# Side-chain swaps in an antibody Fv against an archaeal lipoate–protein ligase

The target was an archaeal lipoate–protein ligase, possibly a single domain of it.

Target sequence: MRTITHVYKPKDGKMIRVILALDNGKISKVVFAGDFFIDPPEKIKELENTLNGKGIEEALHLIETLLGEKVNLIGCSIEDFKKALHEAYTKSRA

Starting Fv: VH: EVQLVESGGGLVQPGGSLRLSCAASGFSISDGEIHWVRQAPGKGLEWVAYINLRIGLIDYADSVKGRFTISADTSKNTAYLQMNSLRAEDTAVYYCARLVFDFGGEDYVGMDYWGQGTLVTVSS VL: DIQMTQSPSSLSASVGDRVTITCRASQDVESMLAWYQQKPGKAPKLLIYSADNLESGVPSRFSGSGSGTDFTLTISSLQPEDFATYYCQQLSITPFTFGQGTKVEIK

In silico complex, binder last:
Amino acid sequence: MRTITHVYKPKDGKMIRVILALDNGKISKVVFAGDFFIDPPEKIKELENTLNGKGIEEALHLIETLLGEKVNLIGCSIEDFKKALHEAYTKSRA
Amino acid sequence: EVQLVESGGGLVQPGGSLRLSCAASGFSISDGEIHWVRQAPGKGLEWVAYINLRIGLIDYADSVKGRFTISADTSKNTAYLQMNSLRAEDTAVYYCARLVFDFGGEDYVGMDYWGQGTLVTVSS
Amino acid sequence: DIQMTQSPSSLSASVGDRVTITCRASQDVESMLAWYQQKPGKAPKLLIYSADNLESGVPSRFSGSGSGTDFTLTISSLQPEDFATYYCQQLSITPFTFGQGTKVEIK
Repeated sequence: MRTITHVYKPKDGKMIRVILALDNGKISKVVFAGDFFIDPPEKIKELENTLNGKGIEEALHLIETLLGEKVNLIGCSIEDFKKALHEAYTKSRA
Repeated sequence: EVQLVESGGGLVQPGGSLRLSCAASGFSISDGEIHWVRQAPGKGLEWVAYINLRIGLIDYADSVKGRFTISADTSKNTAYLQMNSLRAEDTAVYYCARLVFDFGGEDYVGMDYWGQGTLVTVSS
Repeated sequence: DIQMTQSPSSLSASVGDRVTITCRASQDVESMLAWYQQKPGKAPKLLIYSADNLESGVPSRFSGSGSGTDFTLTISSLQPEDFATYYCQQLSITPFTFGQGTKVEIK
């Protein structure tokens, strides 16, 4: 298992800190932290839990799906979350 | 006042076991990370393991994986390092240290409080 | 694993000298780097967190700089109490490796 901490700073948004634990290339744990606002607030935990056990390509797709409707996101975008996770993953494979 | 106090070190034969304790006061171990760092006599610092109780993560250095187990008891505000199958190269002073995990968006990347260490000697 | 290489391994300097210690990471660690001071028989003490932030209670003659792979600890005017070994540590990717240390001796 390998644990990565990565900070992604979008140009006009709030930073996103990603803590990513990988086991054999699959997500065993992920945490998204930062000053972004998400409503309903429980959606961030739902996302984190849903990503457990997923490979990176499925995880990026699930971010789009879970944050794509009935979610109010302020300070960052769905693409910011996807980029933050993908950069953390790429850093782990370097 | 933040304090960390290690205990449980001693002399043990190769293949033996010891359990180290890291008793914390002045903060809750549930709110951050406890790291174990060791230093062999006359040598540099070597990171050993950590536990983050807030997000449920544990990891180990390759040199101790499968032999050492980190755990915690939040009711006693204490972290533990169970060391099994000890080898001569595990001889070191073992420190525990705190890293604050901050959800407020500020990065605090550094271990700000350390215990005074406990000596583990593995010798036949 | 990320290798952390400190330079120099040791140095001697006079009180009042400007001292510079470098730390190089084998891959990008962003600003996830800390500097510690360790005196003989004592636990390490945090000096610099997040590459360039001075820890509370640390004298202002200490400063850190850098990001990515190249980092520097500077002591602007060396004092007798600064005799110690200095370590960098990356906290980006486990294992959270330390540099091999730099021993600073006062002439």

The site lay mostly on target strands, covering R2 through V7, R17, I19, A21, K29, V31 and A33. It extended into loops at M1, M15, G34, D35 and A94, and onto a helix at K91 and S92. In the starting design, the light chain met the target's N-terminal strand and K91, while heavy CDR-H2 and CDR-H3 covered the face around target R17, I19 and V31.

Every structure and binding verdict here was computed, not measured. Residues are numbered sequentially along each chain, and each candidate was made from and compared with the parent, the best design up to that point.

## Heavy L57Y

For the heavy L57Y candidate, predicted affinity fell sharply relative to the parent. The CDR-H2 leucine had packed against target A21 and K29, and with tyrosine there, no reliable complex emerged. The larger, hydroxyl-bearing ring may have fitted poorly on that patch.

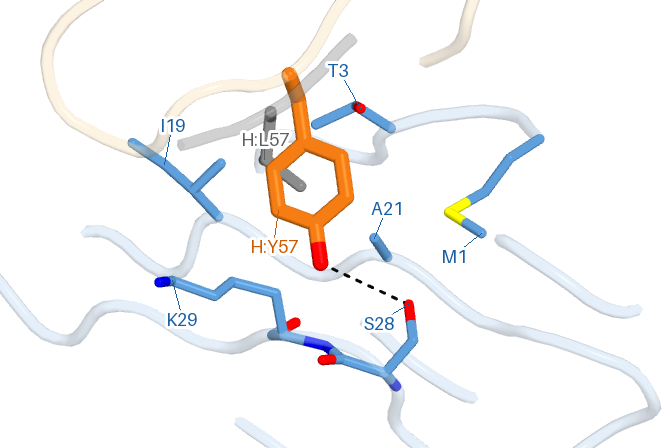
Heavy L57Y near target I19, A21 and K29, with the old side chain gray, the new one orange and target residues blue. Here and below, any dashes link polar atoms that lie close in one sampled model; only those that persist from model to model count as bonds in the text.

## Heavy I55K and light E30V

Together, heavy I55K and light E30V greatly lowered predicted affinity. Heavy I55 in CDR-H2 had rested on target I19 and V31, with a backbone hydrogen bond to K29. Light E30 in CDR-L1 had formed a hydrogen bond with target H6 and a salt bridge with K91. The candidate could not be placed with confidence. A charge on a hydrophobic patch or the loss of polar contacts could each have been responsible.

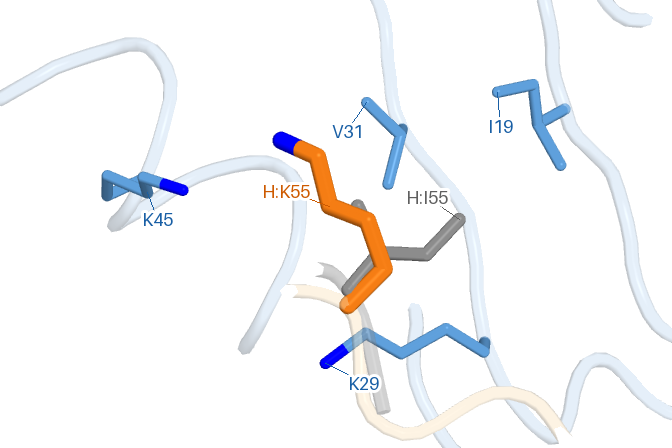
Heavy I55K laid onto the parent's pose, beside target I19, K29 and V31.

## Heavy I55W and heavy G105L

The effect of heavy I55W with G105L on modelled binding was strongly detrimental. Both swaps added bulk, one over target I19 and V31, the other at a CDR-H3 glycine that had only grazed target M15, R17 and G34. No dependable pose resulted. Crowding or lost loop flexibility was plausible, but neither swap was tested alone.

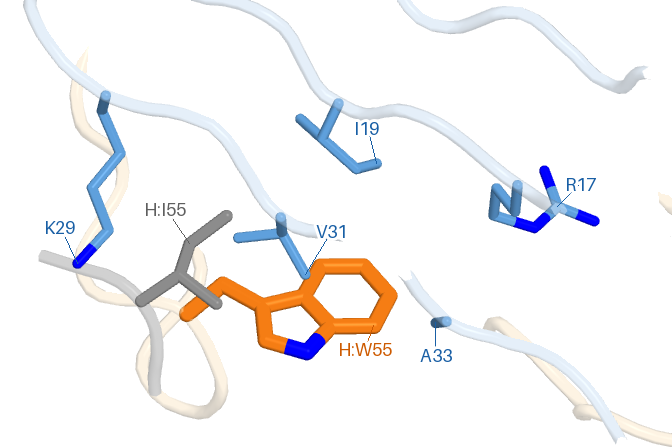
Heavy I55W among target R17, I19, K29, V31 and A33.

## Light I93S

Judged against the parent, light I93S gave much weaker predicted binding. This CDR-L3 isoleucine had packed against target R2, I4 and K91, and the serine candidate had no convincing binding mode. Arginine and lysine offer long aliphatic stems, so with I4 they probably formed a nonpolar seat that a small, polar residue could not fill.

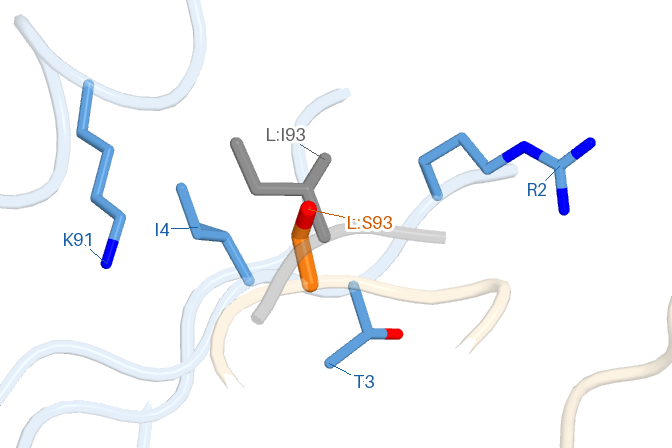
Light I93S beside target R2, I4 and K91.

## Heavy I58A and light I93Q

The predicted consequence of heavy I58A with light I93Q was a large loss of binding. Heavy I58 in CDR-H2 had only brushed target M1, whereas light I93 had occupied the seat described above. The complex again became uncertain. Given the serine result, polar glutamine was the likelier cause, though the alanine could have disturbed its own loop.

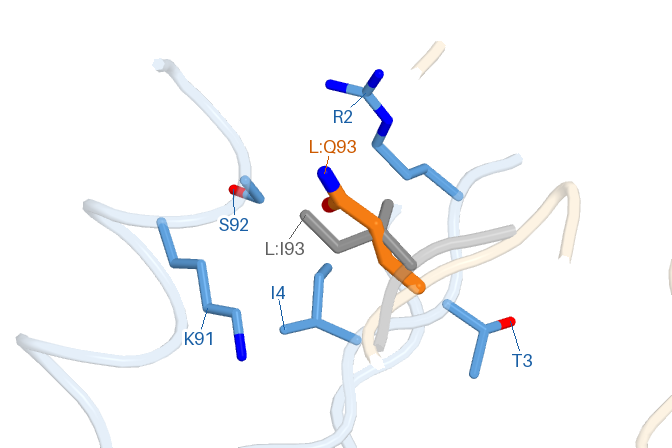
Light I93Q laid onto the parent's pose, near target R2, I4, K91 and S92.

## Heavy E106G

With heavy E106G, predicted affinity dropped below the parent's. This CDR-H3 position made a backbone hydrogen bond to target R17 both before and after the swap, so the contacts did not explain the decline. Glycine may have loosened the loop, or a negative charge near the arginine may have been useful.

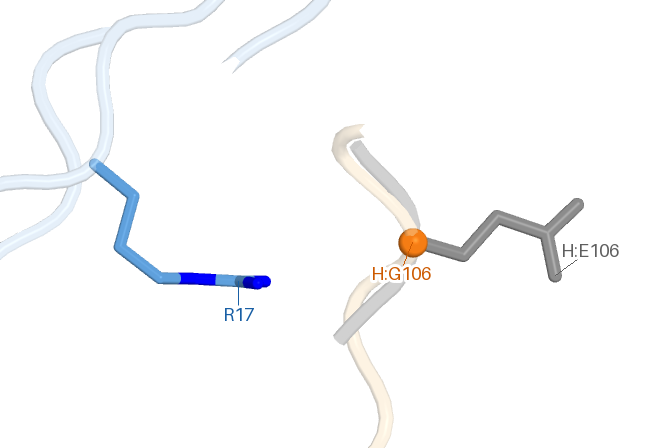
Heavy E106G next to target R17.

## Heavy F103Q

Heavy F103Q cut predicted affinity severely. The CDR-H3 phenylalanine had packed on target A33, and its replacement left no trustworthy pose. An amide was presumably a poor partner for this nonpolar surface, where it would shed water with little in return. The starting design remained the parent.

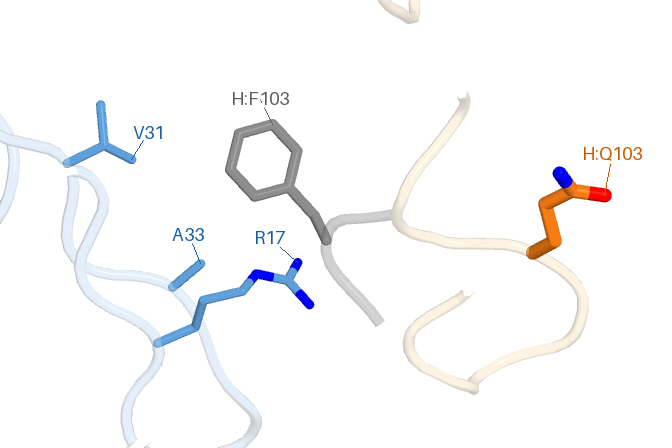
Heavy F103Q laid onto the parent's pose, by target R17, V31 and A33.

## Light E30Q

The effect of light E30Q on predicted binding was strongly favorable. Glutamate's hydrogen bond to target H6 and salt bridge with K91 gave way to glutamine packing against H6 and V7 and hydrogen bonding to the V7 backbone. Elsewhere, light M32 gained packing on target H6, and heavy F103 formed a main-chain hydrogen bond with target G34.

Unlike a carboxylate, an amide can donate hydrogen bonds, and it is cheaper to bury. That may have let the loop settle against the strand, outweighing the lost salt bridge. This candidate became the parent.

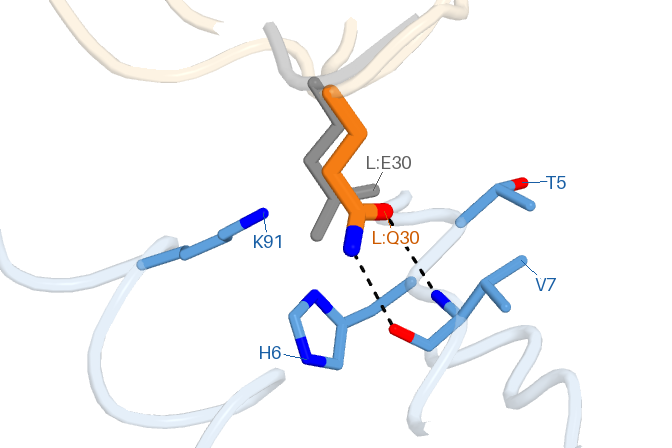
Light E30Q with target T5, H6, V7 and K91.

## Heavy L57F and heavy F101Y

Compared with the new parent, heavy L57F with F101Y weakened modelled binding. Heavy L57 had packed on target K29, and phenylalanine spread across T3, I19, A21, K29 and V31. In CDR-H3, heavy F101 had packed on target I19, but tyrosine merely skimmed T5.

Heavy F103 shifted from target V31 to I19 and A33, and backbone hydrogen bonds were lost from heavy I55 to target K29 and from heavy D102 to target R17. The broader packing apparently did not repay these disruptions, which could have come from either swap.

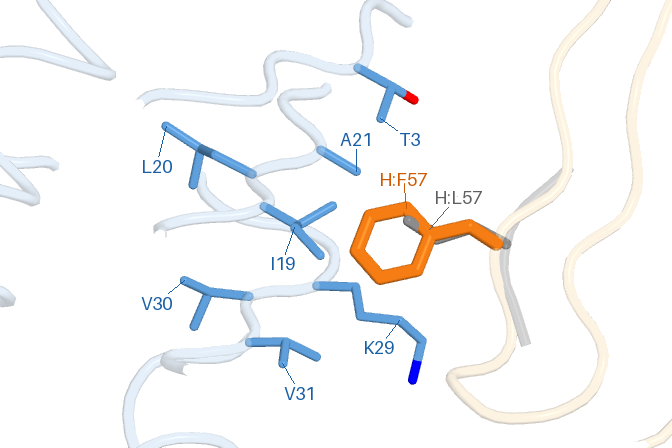
Heavy L57F among target T3, I19, A21, K29 and V31.

## Heavy D107R and light T94D

Heavy D107R with light T94D brought a steep loss in predicted complex formation. Heavy D107 in CDR-H3 had packed against target R17 and formed a salt bridge with it. Light T94 in CDR-L3 had hydrogen bonded to the target T3 backbone through both main chain and side chain. No credible pose remained. Arginine could have repelled R17, and aspartate lacked threonine's donor hydroxyl, so either swap was suspect.

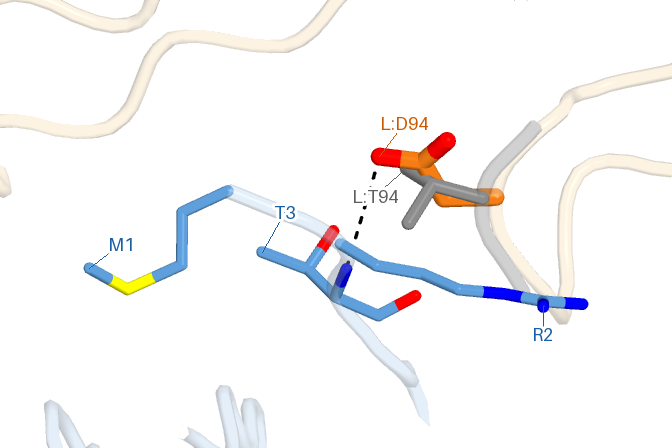
Light T94D beside target M1, R2 and T3.

## Heavy L57R and heavy D102L

For heavy L57R with D102L, predicted affinity fell far below the parent's. Heavy L57 had leaned on target K29, and heavy D102 in CDR-H3 had made a backbone hydrogen bond to target R17. The candidate's placement was unresolved. A positive charge beside K29 was a plausible liability, although leucine might also have unsettled CDR-H3.

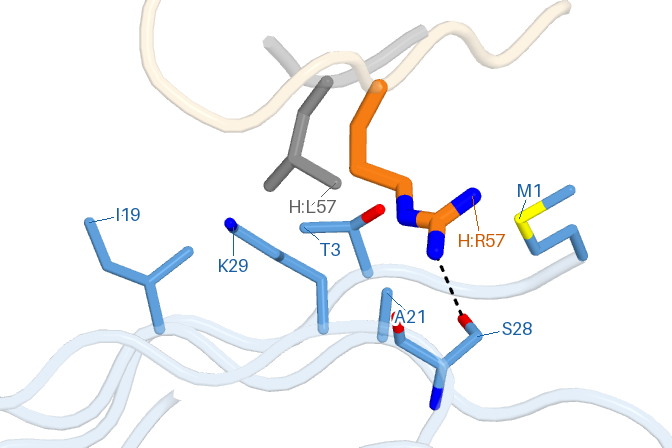
Heavy L57R near target I19, A21 and K29.

## Heavy D102S and heavy F103L

Heavy D102S and F103L together raised predicted affinity. Serine preserved the backbone hydrogen bond to target R17, so that contact did not need aspartate. Leucine kept the main-chain bond to target G34 and packed on A33, whereas the parent's phenylalanine had packed on V31. Read alongside F103Q, this suggested that heavy 103 needed hydrophobicity more than an aromatic ring. The gain belonged to the pair, and both swaps were carried forward.

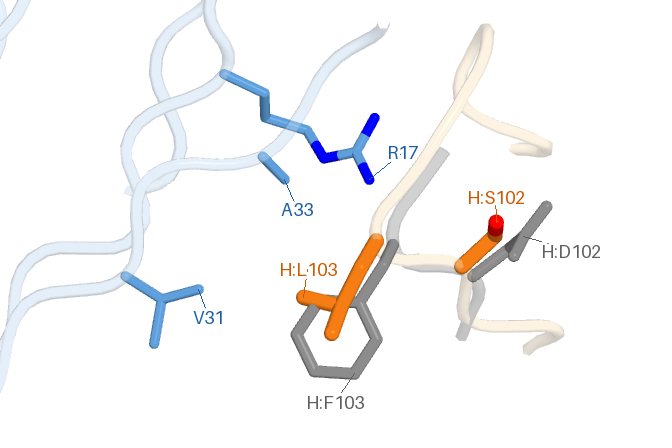
Heavy F103L and D102S with target R17, V31 and A33.

## Heavy Y50F and light S92H

The effect of heavy Y50F with light S92H on computed binding was favorable. Heavy 50 in CDR-H2 made only glancing contact with target T3 as either residue. In CDR-L3, histidine retained serine's hydrogen bonds to the target T5 backbone, while adding packing on I4, H6 and K91 and a hydrogen bond to K91.

Light D28 gained packing and a salt bridge with target K91, and heavy D59 gained a hydrogen bond to the target T3 backbone. Light M32 lost its packing on target H6, as did light I93 on K91. Histidine's ring, able both to pack and to hydrogen bond, offered the more visible explanation, but its contribution was not isolated. Both swaps entered the parent.

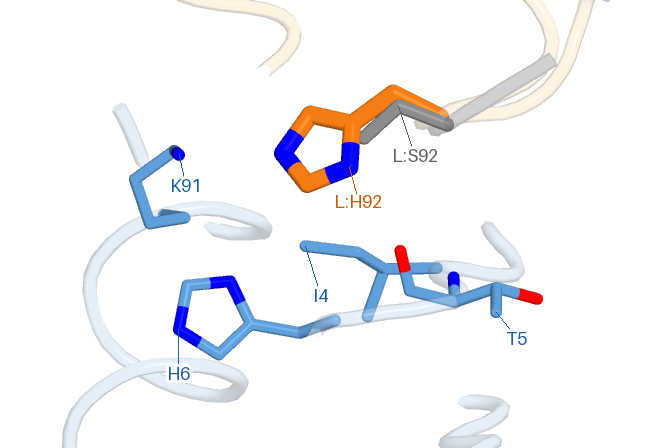
Light S92H among target I4, T5, H6 and K91.

## Heavy L57I and heavy G105Q

Set against that parent, heavy L57I with G105Q gave greatly diminished predicted binding. The Fv adopted a different pose. Heavy 57 moved from target K29 to I19, and heavy 105 traded a backbone hydrogen bond to target D35 for a hydrogen bond to K14. Isoleucine's branching or the loss of glycine's backbone freedom might have driven the shift.

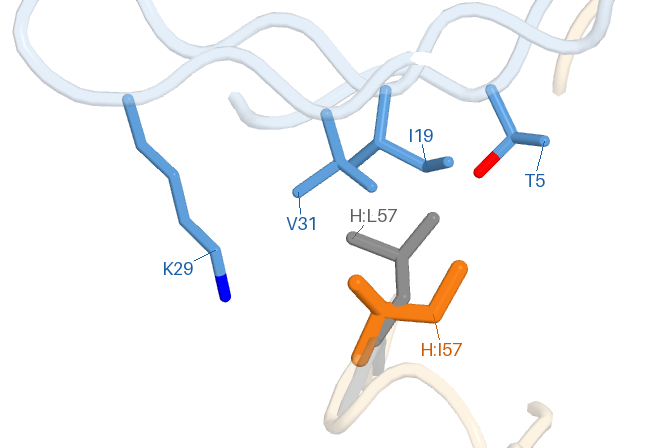
Heavy L57I near target T5, I19, K29 and V31, with the parent laid onto the new pose.

## Heavy G104R and heavy D107Y

Heavy G104R with D107Y made essentially no difference to predicted complex formation. In CDR-H3, glycine's backbone hydrogen bond to target R17 was replaced by arginine bonding to the backbone of target G34 and F36. Heavy D107, by then only lightly touching target V7 and R17, became a tyrosine packed on T5 and R17. Light D28 lost its packing on target K91. Gains and losses may have cancelled, and the parent was retained.

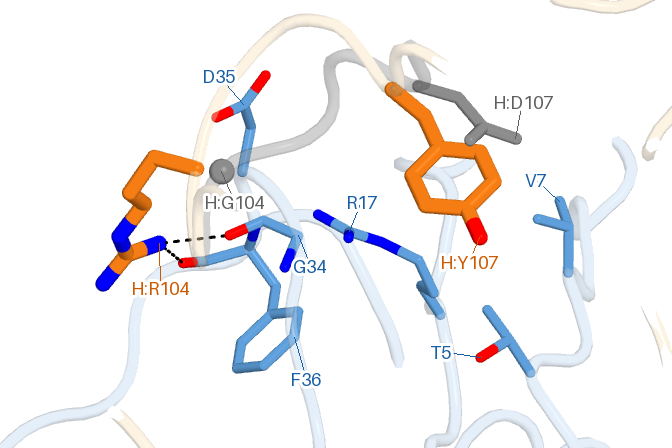
Heavy G104R and D107Y with target T5, R17, G34 and F36.

## The resulting design

The best design carried heavy Y50F, D102S and F103L with light E30Q and S92H. Its predicted binding was far better than the starting design's, and its interface was modelled with confidence.

Final Fv: VH: EVQLVESGGGLVQPGGSLRLSCAASGFSISDGEIHWVRQAPGKGLEWVAFINLRIGLIDYADSVKGRFTISADTSKNTAYLQMNSLRAEDTAVYYCARLVFSLGGEDYVGMDYWGQGTLVTVSS VL: DIQMTQSPSSLSASVGDRVTITCRASQDVQSMLAWYQQKPGKAPKLLIYSADNLESGVPSRFSGSGSGTDFTLTISSLQPEDFATYYCQQLHITPFTFGQGTKVEIK

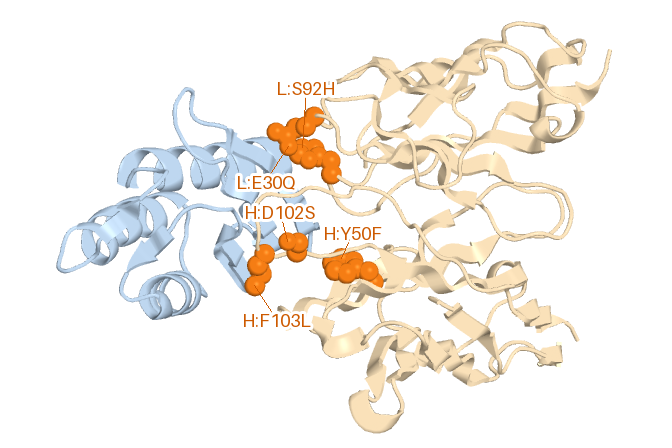
The whole final complex, with the target pale blue, the binder pale orange and side chains that differ from the start as orange spheres.

## What the predictions favored at this site

Along the target's N-terminal strand, the predictions favored main-chain pairing of light 92 and 94 with target T5 and T3, with hydrophobic light I93 between them on target R2 and I4. Neutral glutamine at light 30 suited target H6 and V7 and gave the clearest single-swap gain. Histidine at light 92 and aspartate at light 28 engaged target K91, while light D1 formed a salt bridge with target R2.

On the heavy side, the preferred design kept hydrophobic I55 and F101 over the target's I19 and V31 patch, L57 against target K29, and nonpolar leucine at heavy 103. CDR-H3 held target R17, G34 and D35 through backbone hydrogen bonds from heavy 102 to 106, with glutamate preferred to glycine at 106.

The models argued against polar residues at light 93 or heavy 103, and against tyrosine at heavy 57. Every other replacement at heavy 55, 57 or 105 also lowered predicted binding, as did heavy D107R with light T94D, though these came only in pairs and carry less certain blame.